Mutational analysis of a minibinder designed against a Silicimonas algicola acyltransferase

The target was an acyltransferase from Silicimonas algicola, or possibly one domain of it.

Target sequence: MLRSYGAKIGRSVQTYGHFFRGVPHGLELGDGVRIMKGALLSVDNIASSLTIGRDCYINRNTTIDCHVGIHVGERVAIGPNVYIGDFDHGPMAGSGRSMYGRKGEVIIEEDVWIGANATILRGVTIGVGATVGAGSVVTKNVDAGDMVAGNPARRIHDS

Starting minibinder sequence: SMSKKAAAVVKKLEALDKAVHSVLVDIHNMIVQAKQSKGKNAKKIEKKLSKAFKDLMKVYKAVEKVGYQMQEILEEAMEEEAKQ

Predicted complex (target, then binder):
């Protein structure tokens, strides 16, 4: 169904119920992507794209909210209840928020592991093979191979 | 106040942005339909729709650019007024 609306869906993609909202032609899922029950991928702008590389695993109830661009590389494992977003609404005089907020493409490179309940904020690049600890709030780039944790997430050492 | 005037302009730009975006989505869906069609004029229709899409996308990008320009003005006005 999504392919007939312009989404690029690879072979052997596994999904467990409704998982997508928005503009399908901005969605690309590589071969072997698995999307667990309750996960929601959202592409809310015709000029934006959400790309998920082959063999990625997106666990239960994780939200990927794309307004600009979110690129997930190959073999990325994303734990349950993770939030990944590339946009913040802007302030407005009076009450409410503006659609012209701060934006920043999110890049999650290959072989990254993102722990349960983590939050990945706009403009972050997570380098190849990095690990994000459970419950972390990532506000800045993570170097390749690094392990980060906390709110805000900081580099941690192996003991 | 300057911030209230800027906010009013931002709100109008938001409405315009949404309207142009909606038309872009509709044209894209027509392009997809034309690509799947075997009718005599399918390729001709697809080509014309693709041109219209490209032209309207330029308009959309311009609206977005002005929206962010006005948002910056709004934020600067709010900051200045907060000093008073």
């Amino acid at each position: 169904m999504l392919r007939s609306y312009g989404a690029k869906i690879g072979r052997s993609v596994q999904t467990y119920g409704h998982f997508f909202r928005g503009v399908p032609h901005g969605l690309e899922l590589g071969d072997g992507v698995r999307i667990m029950k309750g996960a929601l991928l959202s592409v809310d702008n015709i000029a934006s794209s959400l790309t998920i590389g082959r063999d990625c695993y997106i666990n239960r109830n994780t939200t990927i909210d794309c307004h600009v661009g979110i690129h997930v590389g190959e073999r990325v494992a994303i734990g349950p209840n993770v939030y990944i977003g590339d946009f913040d609404h802007g302030p407005m005089a009076g009450s409410g928020r503006s659609m012209y907020g701060r934006k920043g493409e999110v890049i999650i490179e290959e072989d990254v592991w993102i722990g349960a309940n983590a939050t990945i904020l706009r403009g972050v690049t997570i380098g190849v093979g990095a690990t994000v600890g459970a419950g972390s709030v990532v506000t800045k780039n993570v170097d390749a191979g690094d392990m980060v944790a906390g709110n805000p997430a900081r580099r941690i050492h192996d003991s | 106040s300057m911030s209230k005037k800027a906010a009013a302009v931002v709100k109008k730009l938001e409405a315009l942005d949404k309207a142009v975006h909606s038309v872009l989505v509709d044209i894209h869906n027509m392009i997809v339909q034309a690509k799947q069609s075997k009718g005599k004029n399918a390729k001709k229709i697809e080509k014309k729709l693709s041109k219209a899409f490209k032209d309207l996308m330029k308009v959309y990008k311009a609206v977005e650019k002005v929206g962010y320009q006005m948002q910056e003005i709004l934020e600067e006005a709010m900051e200045e007024e907060a000093k008073q």

All structures and outcomes described here were predicted by computation, and none was tested experimentally.

1. The first mutant combined L24R and E64R, which, per the model, greatly lowered affinity relative to the parent (the best design so far, here the starting one). Binder L24, in helix 1, had rested against target I46, while binder E64, in helix 2, had only grazed target M99 and Y100. The mutant could not be placed reliably on the target, so its contacts were unknown. Arginine may have suited the hydrophobic I46 poorly, or been repelled by target K103 from position 64, but the two effects could not be separated.

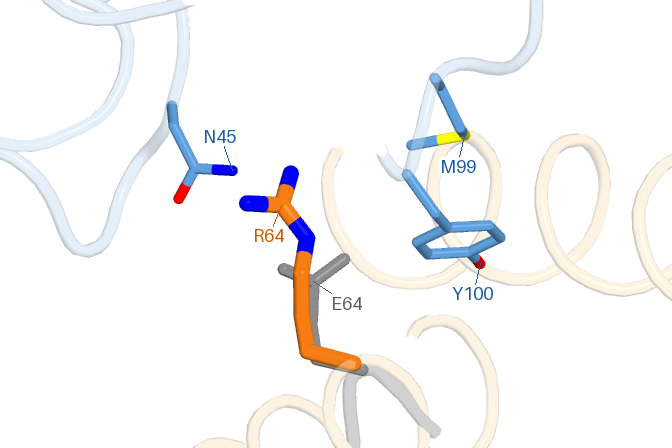
E64R is shown with the mutant laid onto the parent's pose near target N45, M99 and Y100, with the old side chain gray, the new one orange and target residues blue. In every panel, a dashed line is a polar contact in that particular model; the text goes by what most predictions agree on, which may be fewer bonds.

2. Grafting H21Q and D26S onto the parent left its predicted grip about the same. In helix 1, glutamine kept the histidine's hydrogen bond to the backbone of target I46 and its contact with N45, but no longer lay against I46. Binder position 26 had no lasting contact in either form. Elsewhere, binder V25 reached target V23, binder Y60 reached I46, and binder E64 formed a salt bridge with K103. These gains may have been offset, since binder K11 lost contact with target M92, D17 stopped leaning on Y100, and Y60 lost its hydrogen bond to N45.

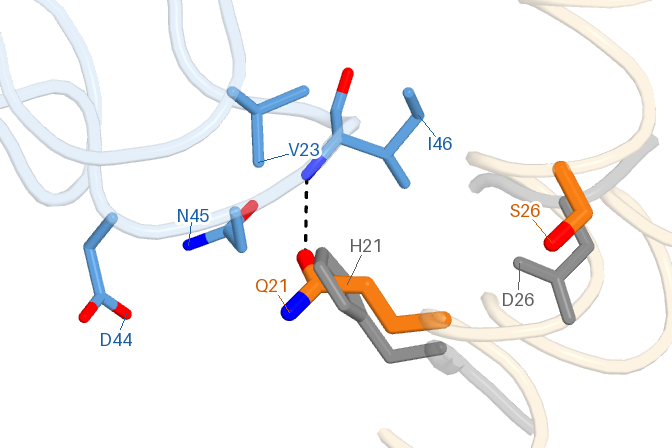
H21Q and D26S are shown with target V23, D44, N45 and I46.

3. With D17Q and H21N, the mutant was predicted to outperform the parent by a wide margin, and it became the new parent. Both helix 1 residues retained their partners: Q17 lay against target M99 and Y100 and hydrogen-bonded to Y100, while N21 touched N45 and I46 and bonded to the I46 backbone. The contacts gained by binder V25, Y60 and E64 in mutant 2 reappeared, this time without the losses. A neutral amide may have suited the largely nonpolar M99 and Y100 better than a charged aspartate, and the compact asparagine may have fitted the I46 loop more closely. Neither mutation was tested alone.

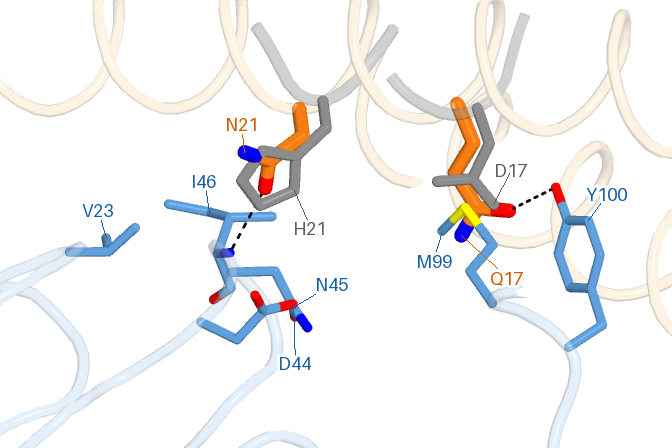
H21N and D17Q are shown with target V23, D44, N45, I46, M99 and Y100.

4. According to the model, H28Y with Y68H probably lowered affinity, and the parent was kept. In helix 1, Y28 still touched target H25 but lacked the hydrogen bond that H28 had made to it. In helix 2, Y68 had spanned target Y100, G101 and K103 and hydrogen-bonded to the G101 backbone, whereas the smaller histidine reached only Y100. Either loss could have accounted for the decline.

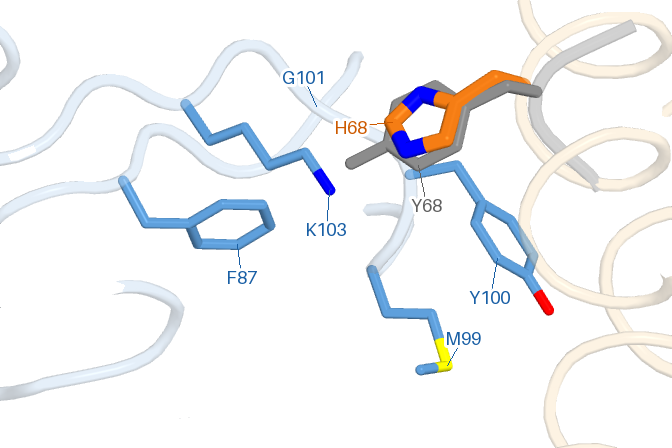
Y68H is shown with target F87, M99, Y100, G101 and K103.

5. Introducing H28Y and N29P tightened the predicted grip, and both mutations were carried forward. Binder Y28 again gave up the hydrogen bond to target H25, but now lay against G6 as well as H25. Binder N29 had only brushed target Y5, whereas proline settled against it, and binder V25 gained contact with I46. Proline rings often pair well with aromatic side chains, and this one may also have reshaped helix 1 locally. Since H28Y was tolerated here, Y68H became the likelier cause of the previous decline.

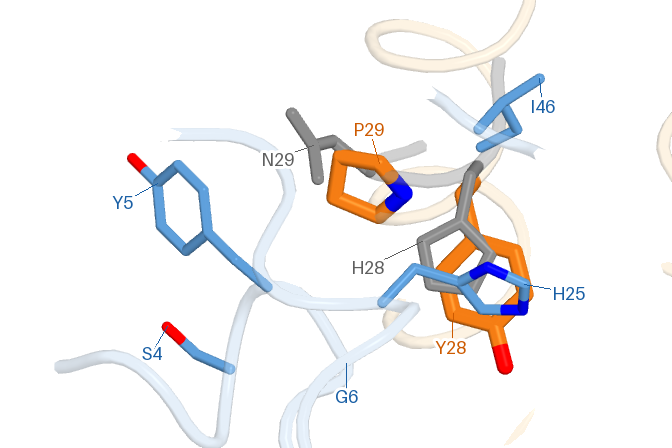
H28Y and N29P are shown with target S4, Y5, G6, H25 and I46.

6. When L13E and M57F were made, the parent remained the better predicted binder and was retained. In helix 1, E13 preserved the leucine's contact and backbone hydrogen bond with target Y100. In helix 2, F57 touched target I46 and A47, as methionine had. The only contact lost was between binder Y28 and target G6, so the contacts explained little. A charge beside the Y100 ring, or a rigid ring replacing a flexible chain, may have been unfavorable.

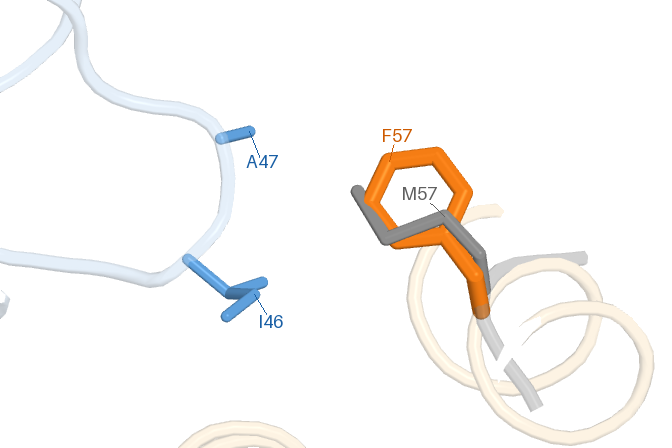
M57F is shown with target I46 and A47.

7. Per the model, Q17L with E64L sharply reduced affinity, and the mutant was discarded. No dependable bound arrangement emerged. In the parent, binder Q17 had touched target M99 and Y100 and hydrogen-bonded to Y100, while binder E64 had formed the salt bridge with K103. Leucine side chains can make neither polar interaction, which suggested that at least one of them mattered.

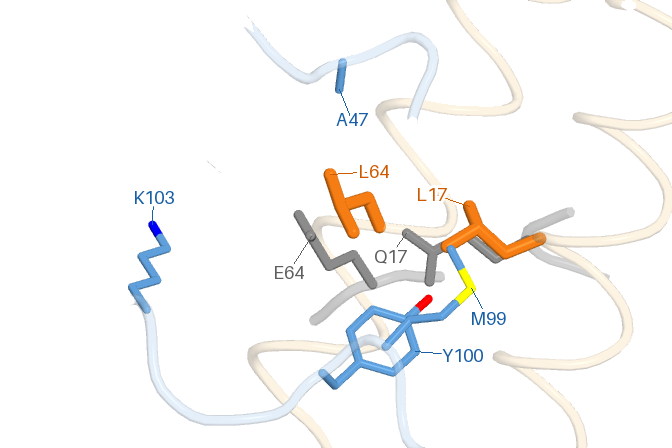
Q17L and E64L are shown with target A47, M99, Y100 and K103.

8. Adding E64D and M78L, both in helix 2, left the modelled grip essentially unchanged, and neither was adopted at this stage. The shorter aspartate maintained the salt bridge with target K103. Binder M78 had touched target M92 and A93, but leucine reached only A93. Meanwhile, binder E14 gained a backbone hydrogen bond to target Y100, and binder Q17 stopped resting against that residue. Small gains and losses may have cancelled.

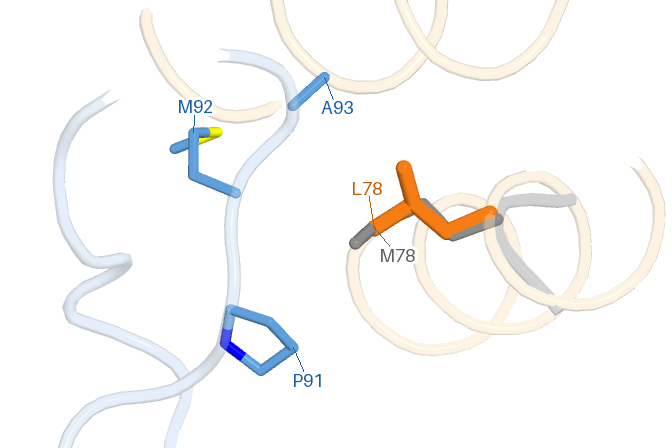
M78L is shown with target P91, M92 and A93.

9. With P29L and Q71T, the mutant was expected to bind less well than the parent, which was kept. Binder L29 still touched target Y5, but nearby Y28 lost G6 and V25 lost I46. In helix 2, Q71 had hydrogen-bonded to target S98 and the P91 backbone while lying against Y100. Threonine, probably too short to bridge these residues, merely touched P91, and binder M78 also lost target M92. Both ends of the interface thus gave up contacts, and neither mutation could be singled out.

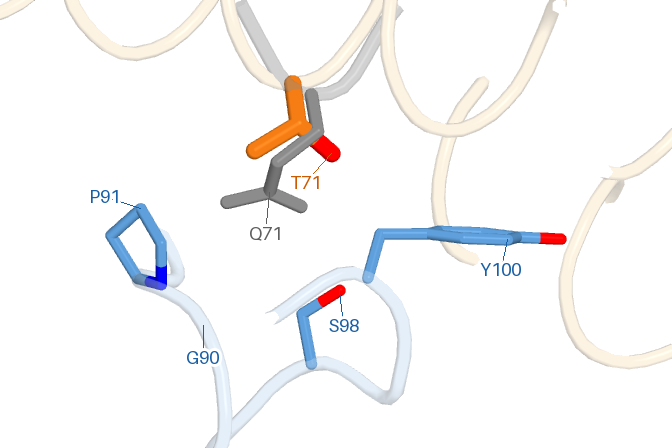
Q71T is shown with target G90, P91, S98 and Y100.

10. The model indicated that E64D with M70V probably raised affinity, and this mutant became the parent. As in mutant 8, binder D64 kept the salt bridge with target K103 and binder E14 gained the backbone hydrogen bond to Y100, but here no contacts were lost. Position 70, in helix 2, had no persistent target contact as methionine or valine. E64D may have provided a benefit that M78L had masked, or V70 may have acted indirectly through the binder's fold.

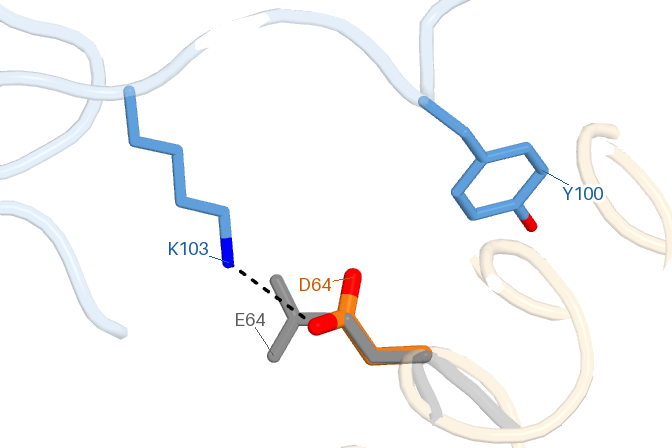
E64D is shown with target Y100 and K103.

11. Grafting D55E and V63I onto helix 2 made little difference to the predicted grip, and the parent stood. Binder position 55 stayed clear of the target, and I63 only skimmed target Y100, as valine had. This was consistent with conservative changes at the margin of the interface.

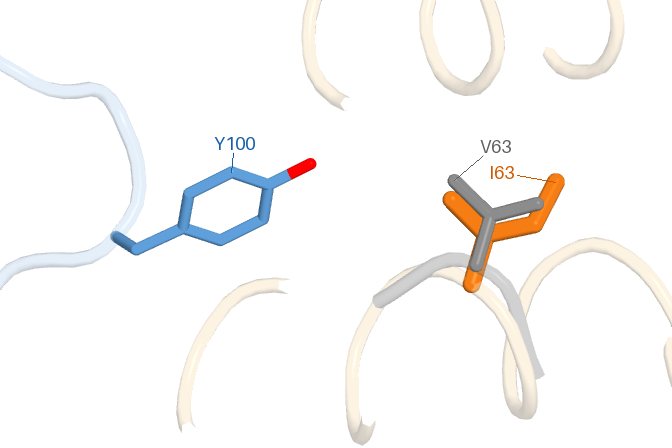
V63I is shown with target Y100.

12. Once L24I and Q71N were introduced, the parent was by far the better predicted binder and was retained. Binder I24 preserved the contact with target I46. Binder N71 still touched Y100 but, being one methylene shorter than glutamine, lost the hydrogen bonds to S98 and the P91 backbone. Binder V10, K11 and L74 all lost target M92, and new contacts (binder E14 with target S98, Y28 with Y5, and F53 with H25) evidently did not compensate. Together with mutant 9, this suggested that the reach of Q71 helped hold the M92 loop against the binder, although L24I may have contributed.

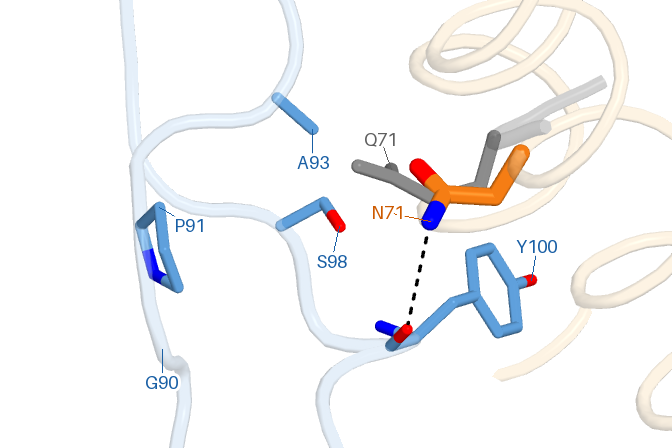
Q71N is shown with target G90, P91, A93, S98 and Y100.

13. Per the model, K18R with Y68H probably weakened binding, and both were rejected. In helix 1, arginine was as marginal to target M99 as lysine had been. Binder H68 kept the contact with Y100 and, this time, the hydrogen bond to the G101 backbone, but no longer lay against G101 or K103. Binder Y60 gained contact with target N45. As both Y68H mutants had declined, the broader surface of tyrosine appeared to matter beyond its hydrogen bond.

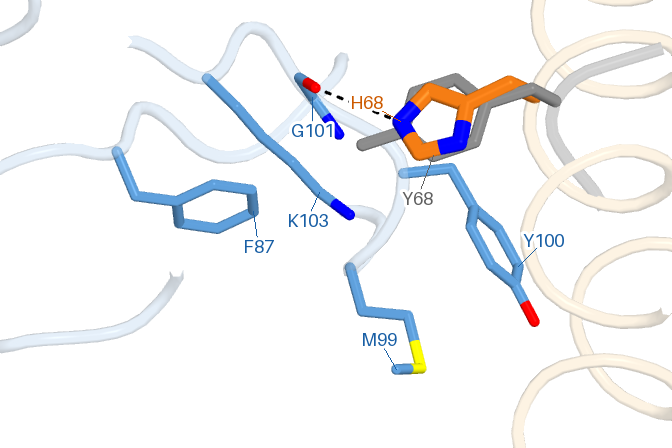
Y68H is shown with target F87, M99, Y100, G101 and K103.

14. Placing Q17F and P29M in helix 1 greatly loosened the predicted grip, so the parent was kept. Binder F17 touched target N45 and M99 but lost all contact with Y100, including the hydrogen bond. Binder E14 also lost its backbone bond to Y100, and binder Y60 its bond to N45, suggesting that the bulky ring had disturbed both loops. Binder M29 still met target Y5, but Y28 lost G6, as it had when leucine replaced the proline.

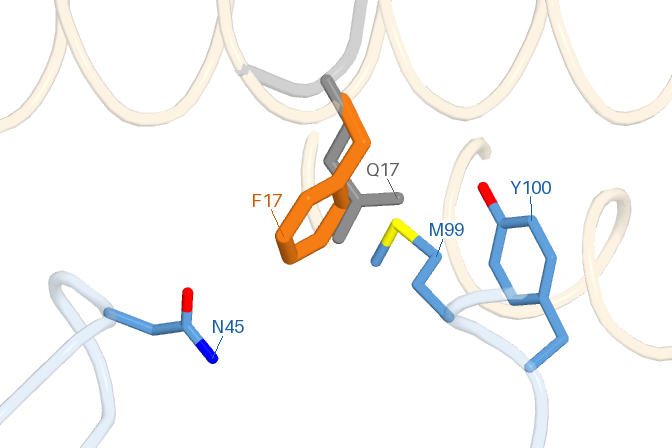
Q17F is shown with target N45, M99 and Y100.

15. With Q17H and A34L, the mutant fell short of the parent in predicted binding and was not adopted. Binder H17 kept the contact with target M99 and the hydrogen bond to Y100, but no longer lay against Y100, and binder E14 lost its backbone bond to that residue. Binder Y60 gained target A47. Position 34, in helix 1, remained out of contact, making Q17H the likelier cause. The decline was milder than in the Q17L and Q17F mutants, perhaps because histidine could still hydrogen-bond.

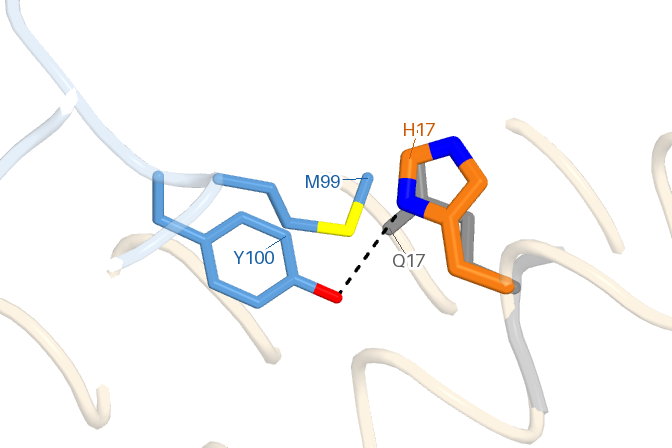
Q17H is shown with target M99 and Y100.

The best design overall was mutant 10, which carried D17Q, H21N, H28Y, N29P, E64D and M70V. It was predicted to bind far better than the starting design, and its interface was modelled with confidence.

Final sequence: SMSKKAAAVVKKLEALQKAVNSVLVDIYPMIVQAKQSKGKNAKKIEKKLSKAFKDLMKVYKAVDKVGYQVQEILEEAMEEEAKQ

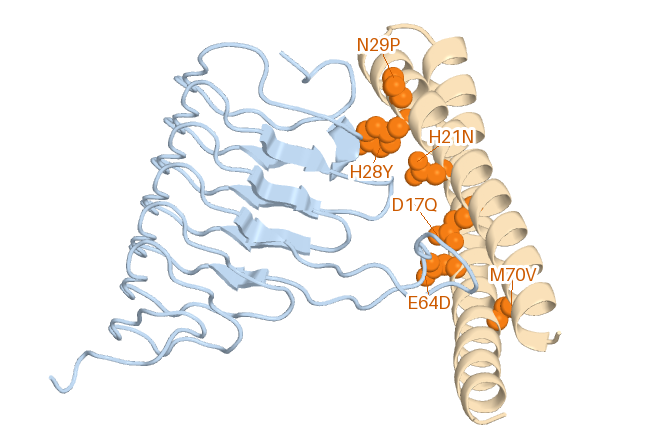
The final complex is shown with the target pale blue, the binder pale orange and the side chains that differ from the start as orange spheres.

The predictions favored a binder that engaged the target loop from P91 to K103 with both helices, centering on Y100. The preferred binder residues there were a neutral, flexible hydrogen-bonding glutamine at 17, a glutamine at 71 long enough to reach P91 and S98, a broad tyrosine at 68, and an acid at 64 facing K103. Binder L13 and E14 also met Y100, while V10, K11, L74 and M78 surrounded target M92.

At target N45 and I46, the favored arrangement was a compact amide at binder position 21, bonded to the I46 backbone and supported by Y60 and the nonpolar L24, V25, F53 and M57. Binder Y28 and P29 extended the interface to target Y5, G6 and H25. Because mutations were made in pairs, these preferences remained inferences. The predictions argued chiefly against nonpolar or ring side chains at 17, shorter ones at 68 and 71, and loss of the acid at 64, and more tentatively against charge at 13 or 24, phenylalanine at 57 and replacement of the proline at 29.